The target is the negative modulator of initiation of replication SeqA N-terminal domain-containing protein from Erythrobacteraceae.

Target sequence: MEMKQIEIDFEVYQAIEAERRSFSEPANAALRRLIGIESGYSDDDESFASLDDGAWSSKGVTLPEETSLRMEYNGSVKRAFISKGKWKTPRGIFNGPSPAAAAVATTKDGKTPTLNGWIYWRAKLPGTREWVPIQELRDKAKGR

Starting binder sequence: SNIMEEIKQKIIELLERYGLKDINISEEPTAEEVQELIKYLVEELGDKLIKKIGEDEFDKLIRKMYKILDALEENQ

Folding the sequences together gives this model.
């Protein structure tokens, strides 16, 4: 990503610093949040905020502890589960749908596809029988 | 009671419950060993198990295996 430099006064600087959530968060990330620029479909930056009850949350969607997940890829079904706020898969533990999708779709010779996990995964929430695309849950959370 | 022995017995109980007693585990299972067992259950046996016991029971088995994995990682 190409970065630009601007001059800001100390009031603007203080507003950015007040928005930062940690010492290690880049000022640019705080500024983007302040002015409402969405992060696209990156799964890494908000998934931890709602882990108190073992649920995973991102983009307005909450998947409770013990939610089952599945996706079809190249004629086979891949699976994941939500546990302790993480995407647990046979290929490891991930913070969101896109890295989980990439991991389970990685071929034996190590080729890892680029996948938007929101499009691919379906969820079955605890106590239900219906498999719902998680993109549909995201669209519904936006007021669709 | 020995926490490692309790973990081993829970794994054995789960495997026997679902007709998987042919799968051997170490006397002191490691987190890596349990992770590999989960991979085998899902990626090699998954379709067969789902046809035999249903998707809901399969999901319960795998969730219990992940809870066992979590317990191992906390007690290493």
């Amino acid at each position: 990503m190409e970065m630009k430099q601007i001059e800001i006064d100390f009031e603007v600087y203080q507003a950015i610093e007040a928005e930062r959530r940690s010492f290690s968060e880049p000022a640019n990330a705080a500024l983007r949040r302040l002015i409402g620029i969405e992060s696209g479909y990156s799964d890494d930056d908000e998934s931890f905020a709602s882990l108190d009850d073992g649920a995973w949350s991102s983009k307005g969607v909450t998947l409770p502890e013990e939610t089952s997940l599945r996706m079809e890829y190249n004629g086979s079904v891949k699976r994941a589960f939500i546990s302790k706020g993480k995407w647990k898969t046979p290929r490891g533990i991930f913070n969101g749908p896109s890295p989980a999708a990439a991991a389970v779709a990685t071929t034996k010779d190590g080729k890892t596809p680029t996948l938007n996990g929101w499009i691919y995964w379906r969820a079955k929430l605890p106590g239900t029988r219906e498999w719902v695309p998680i993109q549909e849950l995201r669209d519904k959370a936006k007021g669709r | 009671s020995n926490i490692m022995e309790e973990i081993k017995q829970k794994i054995i109980e789960l495997l026997e419950r679902y007709g998987l007693k042919d799968i051997n585990i170490s006397e002191e299972p490691t987190a890596e060993e349990v992770q590999e067992l989960i991979k085998y259950l899902v990626e090699e046996l998954g379709d067969k198990l789902i046809k035999k016991i249903g998707e809901d029971e399969f999901d319960k088995l795998i969730r219990k295996m992940y809870k066992i994995l979590d317990a191992l990682e906390e007690n290493q």

Every structure and binding outcome here comes from computation, and none has been measured.

## Candidate 1: I50E

Does the I50E variant retain, exceed or fall short of the binding of the parent sequence, here the starting binder?

Prediction: It exceeds it.

Ile50, in the binder's second helix, only grazes the target's Arg79, whereas Glu50 forms a salt bridge with it. The binder's Asp47 also pairs with Arg79, while its Glu55 leaves that arginine for the target's Lys124. An acid probably suits this positively charged patch better than a hydrocarbon side chain does. I50E joins the parent sequence.

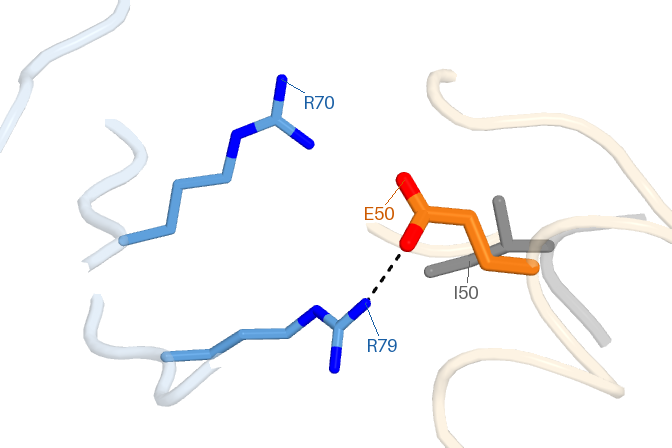
I50E near the target's Arg70 and Arg79, with the old side chain in gray, the new one in orange and target residues in blue. These views use one predicted model apiece and draw its polar contacts as dashes; some don't hold up in repeat predictions, and the text doesn't count them.

## Candidate 2: G46Y

Does the G46Y variant bind the target more tightly than the parent sequence?

Prediction: No; binding is much weaker.

The binder's Gly46, also in the second helix, lies just within reach of the target's Arg79. With tyrosine there, the complex cannot be modelled reliably, so the new contacts are unknown. A plausible reading is that the helix runs too close to the target to admit a large ring. Gly46 stays.

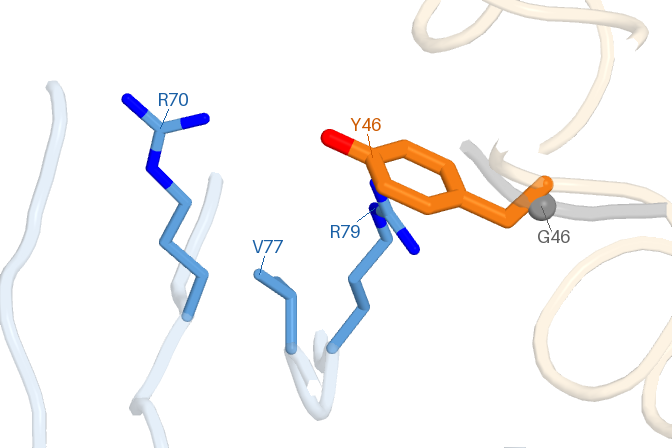
G46Y laid onto the parent's pose, with the target's Arg70, Val77 and Arg79.

## Candidate 3: Y66N

What is the net effect on binding when the parent sequence takes the Y66N change?

Prediction: A large net loss.

Tyr66, in the binder's third helix, rests against the target's Phe81, Lys88 and Thr89 and makes a hydrogen bond to the Thr89 backbone. The asparagine variant has no dependable bound structure. A short, polar side chain probably cannot replace the broad surface of an aromatic ring. The change is dropped.

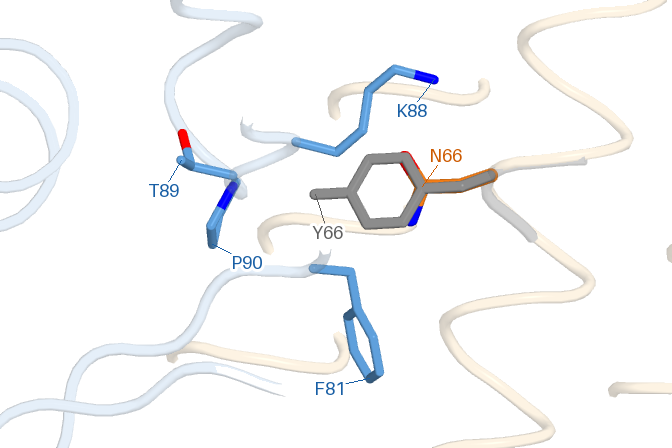
Y66N laid onto the parent's pose, with the target's Phe81, Lys88, Thr89 and Pro90.

## Candidate 4: K39H

How does the K39H variant stack up against the parent sequence on binding?

Prediction: Far behind it.

Lys39, in the binder's second helix, leans on the target's Pro90, with its positive charge close to that of the target's Arg91. Histidine should ease that repulsion, yet the variant's placement on the target becomes uncertain. The reach and flexibility of lysine may matter more than the unfavorable charge. Lys39 is kept.

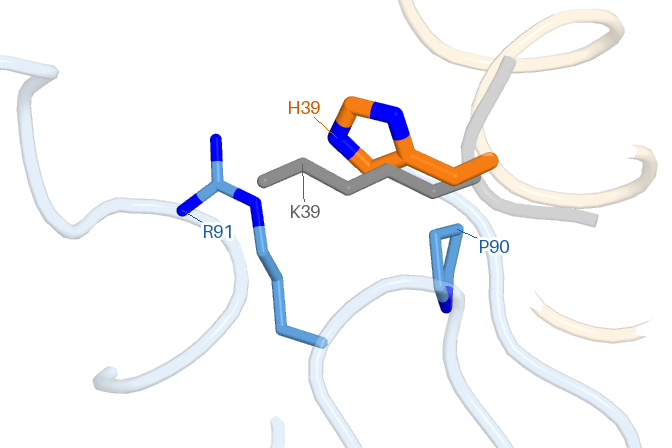
K39H beside the target's Pro90 and Arg91.

## Candidate 5: K39R and E74I

Is binding to the target worse or better with K39R and E74I together?

Prediction: Neither; it is about the same.

The binder's Arg39 keeps the contact with the target's Pro90, consistent with a long, flexible side chain suiting this spot. In the third helix, replacing Glu74 with isoleucine reduces a salt bridge with the target's Lys84 to a glancing contact. Elsewhere, the binder's Asp56 gains a salt bridge with the target's Arg129. Both changes may be harmless, or their effects may cancel. Neither is carried forward.

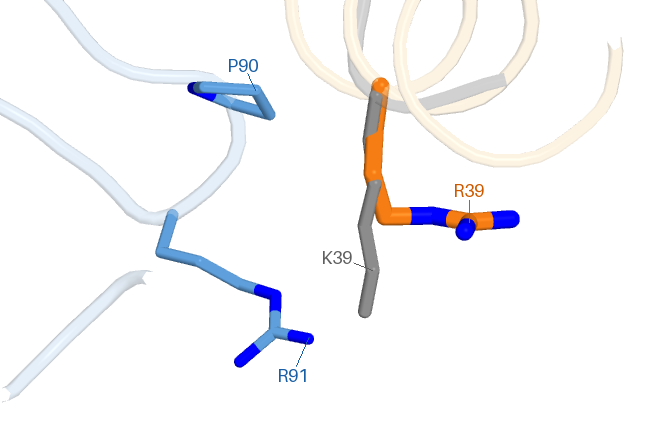
K39R beside the target's Pro90 and Arg91.

## Candidate 6: Y66Q

What is the binding consequence of Y66Q?

Prediction: Greatly reduced binding.

Glutamine reaches farther than asparagine and can also form hydrogen bonds, but again no trustworthy complex emerges. Extra length and a polar tip do not appear to make up for the binder's ring against the target's Phe81, Lys88 and Thr89. The parent sequence is unchanged.

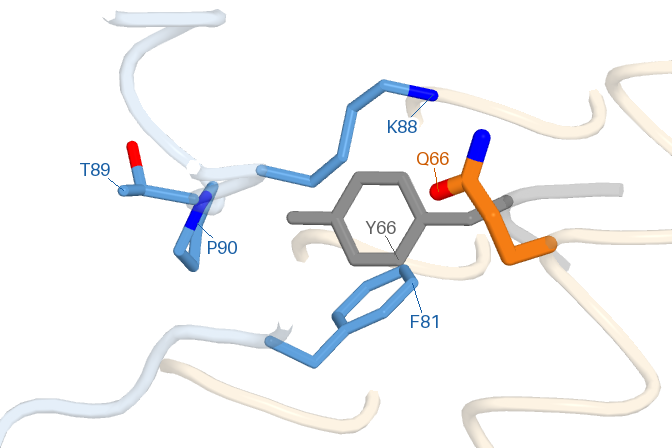
Y66Q among the target's Phe81, Lys88, Thr89 and Pro90.

## Candidate 7: Y66F

Does the Y66F variant retain, exceed or fall short of the parent sequence's binding?

Prediction: It exceeds it by a wide margin.

The binder's Phe66 keeps the ring contacts with the target's Phe81, Lys88 and Thr89, and gives up the hydrogen bond to the Thr89 backbone. Taken with the two amide variants, this points to the ring as the essential feature. The contacts do not explain the size of the gain, though the tyrosine hydroxyl may cost more to strip of water than its bond repays. Y66F is carried forward alongside I50E.

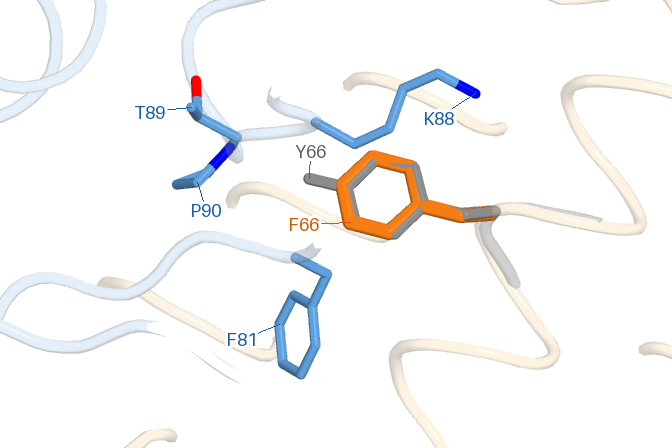
Y66F among the target's Phe81, Lys88, Thr89 and Pro90.

## Candidate 8: N75H

Does N75H make the binder hold the target more tightly than the parent sequence does?

Prediction: No; binding is essentially unchanged.

Position 75 lies at the end of the binder's third helix, where neither asparagine nor histidine makes lasting contact with the target. Exchanging polar residues outside the interface presumably has little to act on. Asn75 stays.

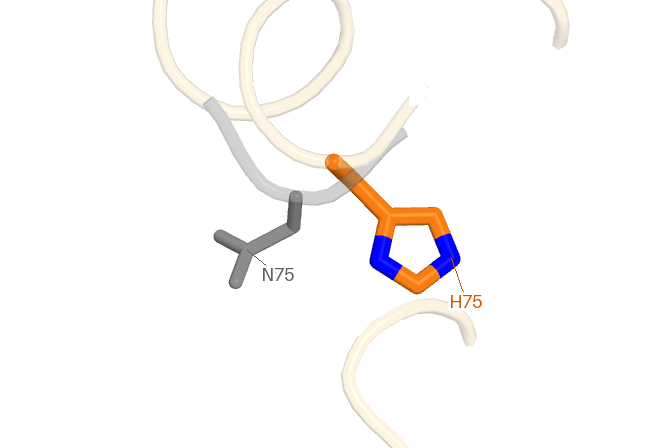
N75H, with no target residue near enough to be drawn.

## Candidate 9: D70I

What is the net effect on binding of introducing D70I into the parent sequence?

Prediction: A large net loss.

Asp70, in the binder's third helix, lies against the target's Lys84 and forms a salt bridge with its Lys88. Ile70 contacts the target's Phe81 instead. The binder's Glu73 takes over the pairing with Lys88, but more distant salt bridges disappear, from the binder's Asp47 to Arg79 and from its Glu55 to Lys124.

The acid may help hold the binder in register beside the target's lysines, a role that added hydrophobic contact does not fill. The change is dropped.

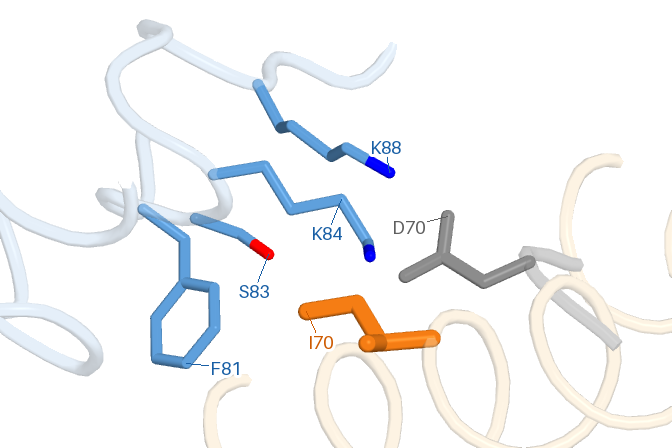
D70I near the target's Phe81, Ser83, Lys84 and Lys88.

## Candidate 10: I7V and E50V

How does the variant with I7V and E50V compare with the parent sequence on binding?

Prediction: It falls far behind.

Position 7, in the binder's first helix, stays clear of the target with either residue. In the current parent, Glu50 forms salt bridges with the target's Arg70 and Arg79, whereas Val50 only brushes Arg79. The binder's Asp47 loses Arg79 too, and its Glu55 moves back from the target's Lys124 to Arg79.

This largely undoes the arrangement that came with I50E, making E50V the likelier cause, although an effect of I7V on the binder's fold cannot be excluded. Neither is kept.

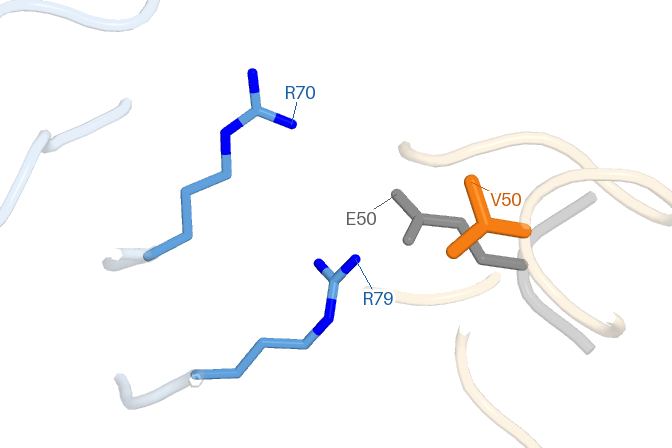
E50V near the target's Arg70 and Arg79.

## Candidate 11: K39L and E74P

Is binding worse or better with K39L and E74P?

Prediction: Much worse.

In the parent, the binder's Lys39 touches the target's Pro90, and its Glu74 pairs with the target's Lys84. The variant yields no reliable complex to compare. Leucine, like histidine, lacks the reach and charge of lysine or arginine, while proline removes an acid and could distort the end of the third helix. Either or both could be responsible, and both are discarded.

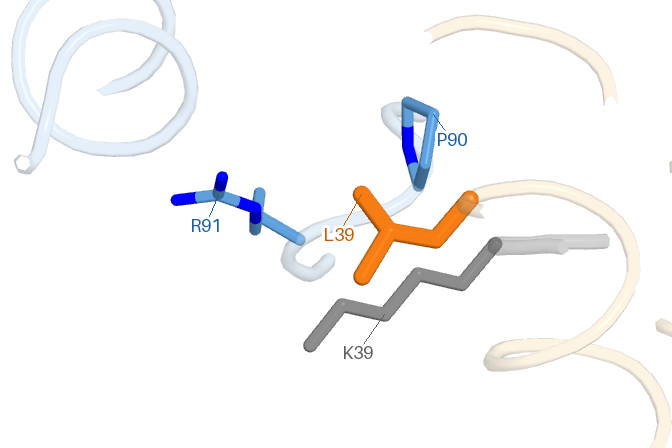
K39L beside the target's Pro90 and Arg91.

## Candidate 12: I3F and K10E

What do I3F and K10E together mean for binding?

Prediction: Essentially unaltered binding.

Both positions belong to the binder's first helix, and neither engages the target before or after. The salt bridge between the binder's Glu50 and the target's Arg70 lapses without apparent cost, suggesting that Arg79 is the more important partner for Glu50. The parent sequence stays as it is.

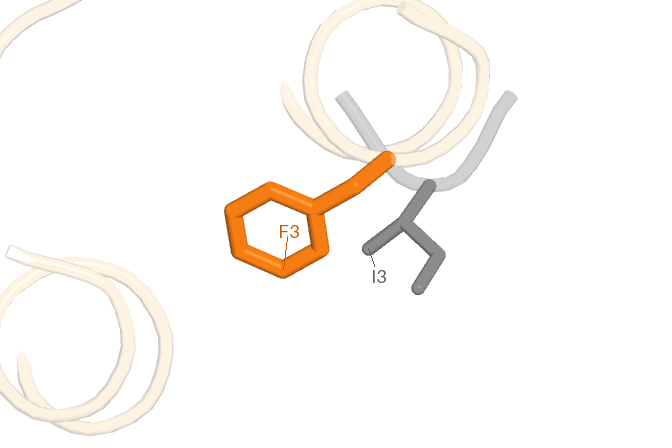
I3F, with no target residue close enough to be shown.

## Candidate 13: E43S

Does the E43S variant retain, exceed or fall short of the binding of the parent sequence?

Prediction: It falls far short.

Glu43, in the binder's second helix, lies along the target's Pro90 and Arg91 and forms a salt bridge with the arginine. With serine, the bound arrangement can no longer be predicted with confidence. Serine is short and uncharged, so it probably forfeits both the surface contact and the charge pairing with this loop. Glu43 is retained.

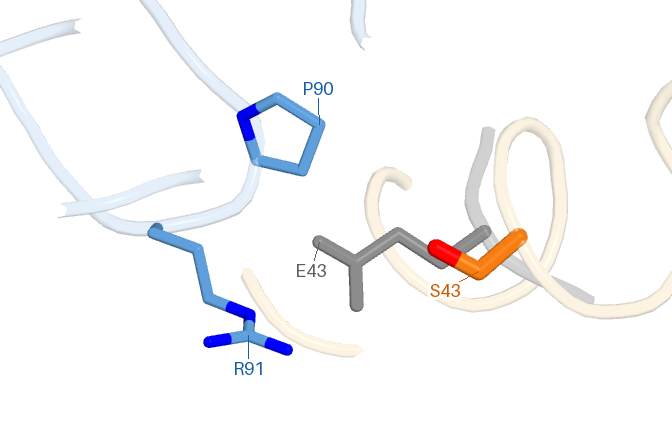
E43S beside the target's Pro90 and Arg91.

## Candidate 14: D59M and I62F

Does the variant carrying D59M and I62F bind more tightly than the parent sequence?

Prediction: Yes, it binds more tightly.

Both changes are in the binder's third helix. Asp59 makes a hydrogen bond to the target's Ser68, touches Phe81 and forms a salt bridge with Lys124; Met59 simply rests against Ser68. Ile62 contacts only the target's Phe81, whereas Phe62 spreads across Arg79, Ala80, Phe81, Thr89 and Pro90.

Around them, the binder's Phe66 shifts from the target's Thr89 to Ile93, its Arg63 gains a salt bridge with the target's Glu66, and its Asp70 and Glu74 lose hold of the target's Lys84. Broader coverage by the new ring is a plausible source of the gain, but this candidate cannot separate the two changes. Both join the parent sequence.

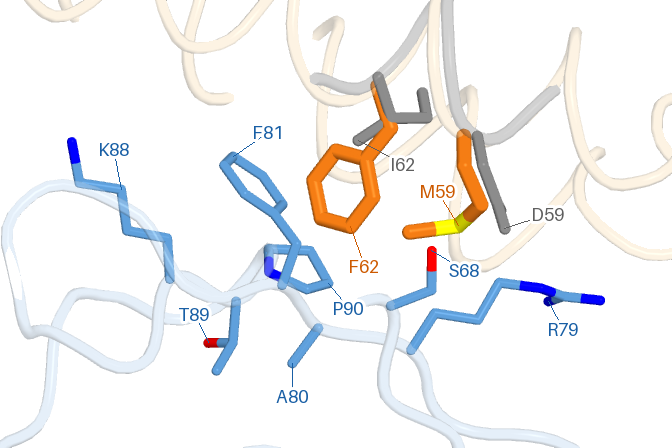
D59M and I62F with the target's Ser68, Arg79, Ala80, Phe81, Lys88, Thr89 and Pro90.

## Candidate 15: G46A

What net effect does G46A have on the parent sequence's binding?

Prediction: No appreciable net effect.

The binder's Ala46 makes fuller contact with the target's Arg79 than glycine does, with no evident benefit. Set beside G46Y, this suggests room for a methyl group but not for a bulky ring. Gly46 stays.

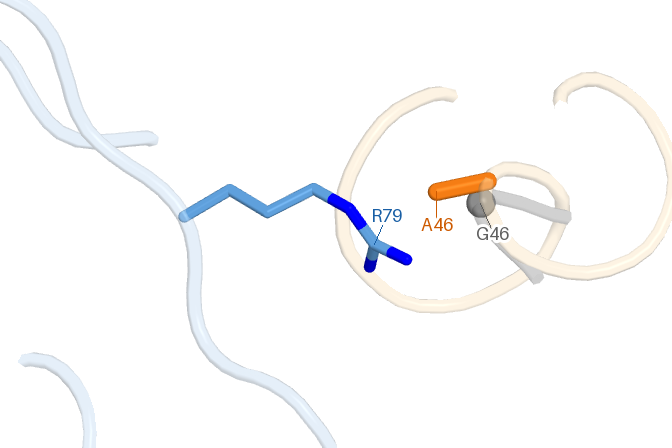
G46A beside the target's Arg79.

## Candidate 16: F62M

How does the F62M variant stack up against the parent sequence on binding?

Prediction: Behind it.

The binder's Met62 still reaches the target's Arg79 and Phe81 but loses Ala80, Thr89 and Pro90. The binder's Phe66 also lets go of the target's Ile93, and a new salt bridge from Asp70 to the target's Lys84 does not compensate. Because Met59 is present in both designs, the comparison isolates position 62, where a flat ring seems to fill the site better than a flexible chain. Phe62 is kept.

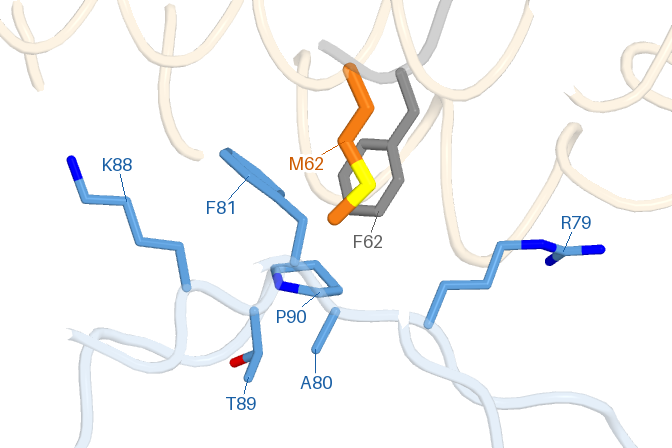
F62M with the target's Arg79, Ala80, Phe81, Lys88, Thr89 and Pro90.

## What this target wants from a binder

The best design overall is candidate 14, which carries I50E, D59M, I62F and Y66F. It is predicted to bind far better than the starting binder, and its interface is modelled with confidence.

Final binder sequence: SNIMEEIKQKIIELLERYGLKDINISEEPTAEEVQELIKYLVEELGDKLEKKIGEDEFMKLFRKMFKILDALEENQ

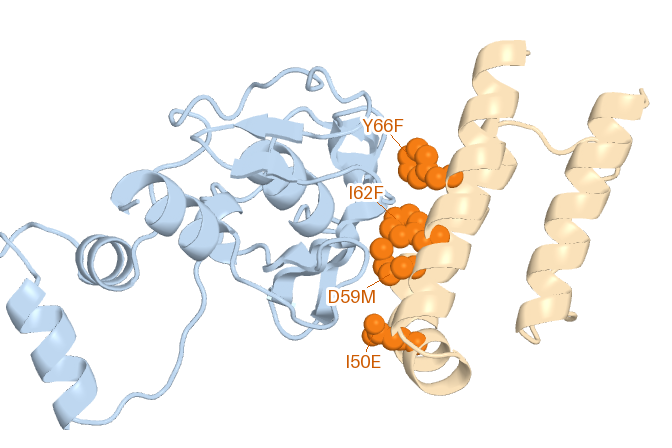
The whole final complex, with the target in pale blue, the binder in pale orange and the side chains that differ from the start as orange spheres.

The predictions favor an aromatic center, with phenylalanine at binder positions 62 and 66 covering the target's Phe81 and the surface from Lys88 to Ile93. Around it they favor acids facing the target's basic residues: Glu43 at Arg91, Glu50 at Arg79 and Asp70 at Lys88. The binder's Asp47, Glu55 and Asp56 extend this pattern in the model, though none is changed in any candidate. Position 39 appears to suit lysine or arginine, and position 46 glycine or alanine. Methionine is accommodated at 59, but its own contribution is unknown.

The predictions argue against polar amides at binder position 66, methionine at 62, a bulky ring at 46, histidine at 39, and short or hydrophobic replacements for the acids at 43, 50 and 70. They show no gain from the changes tried away from the interface.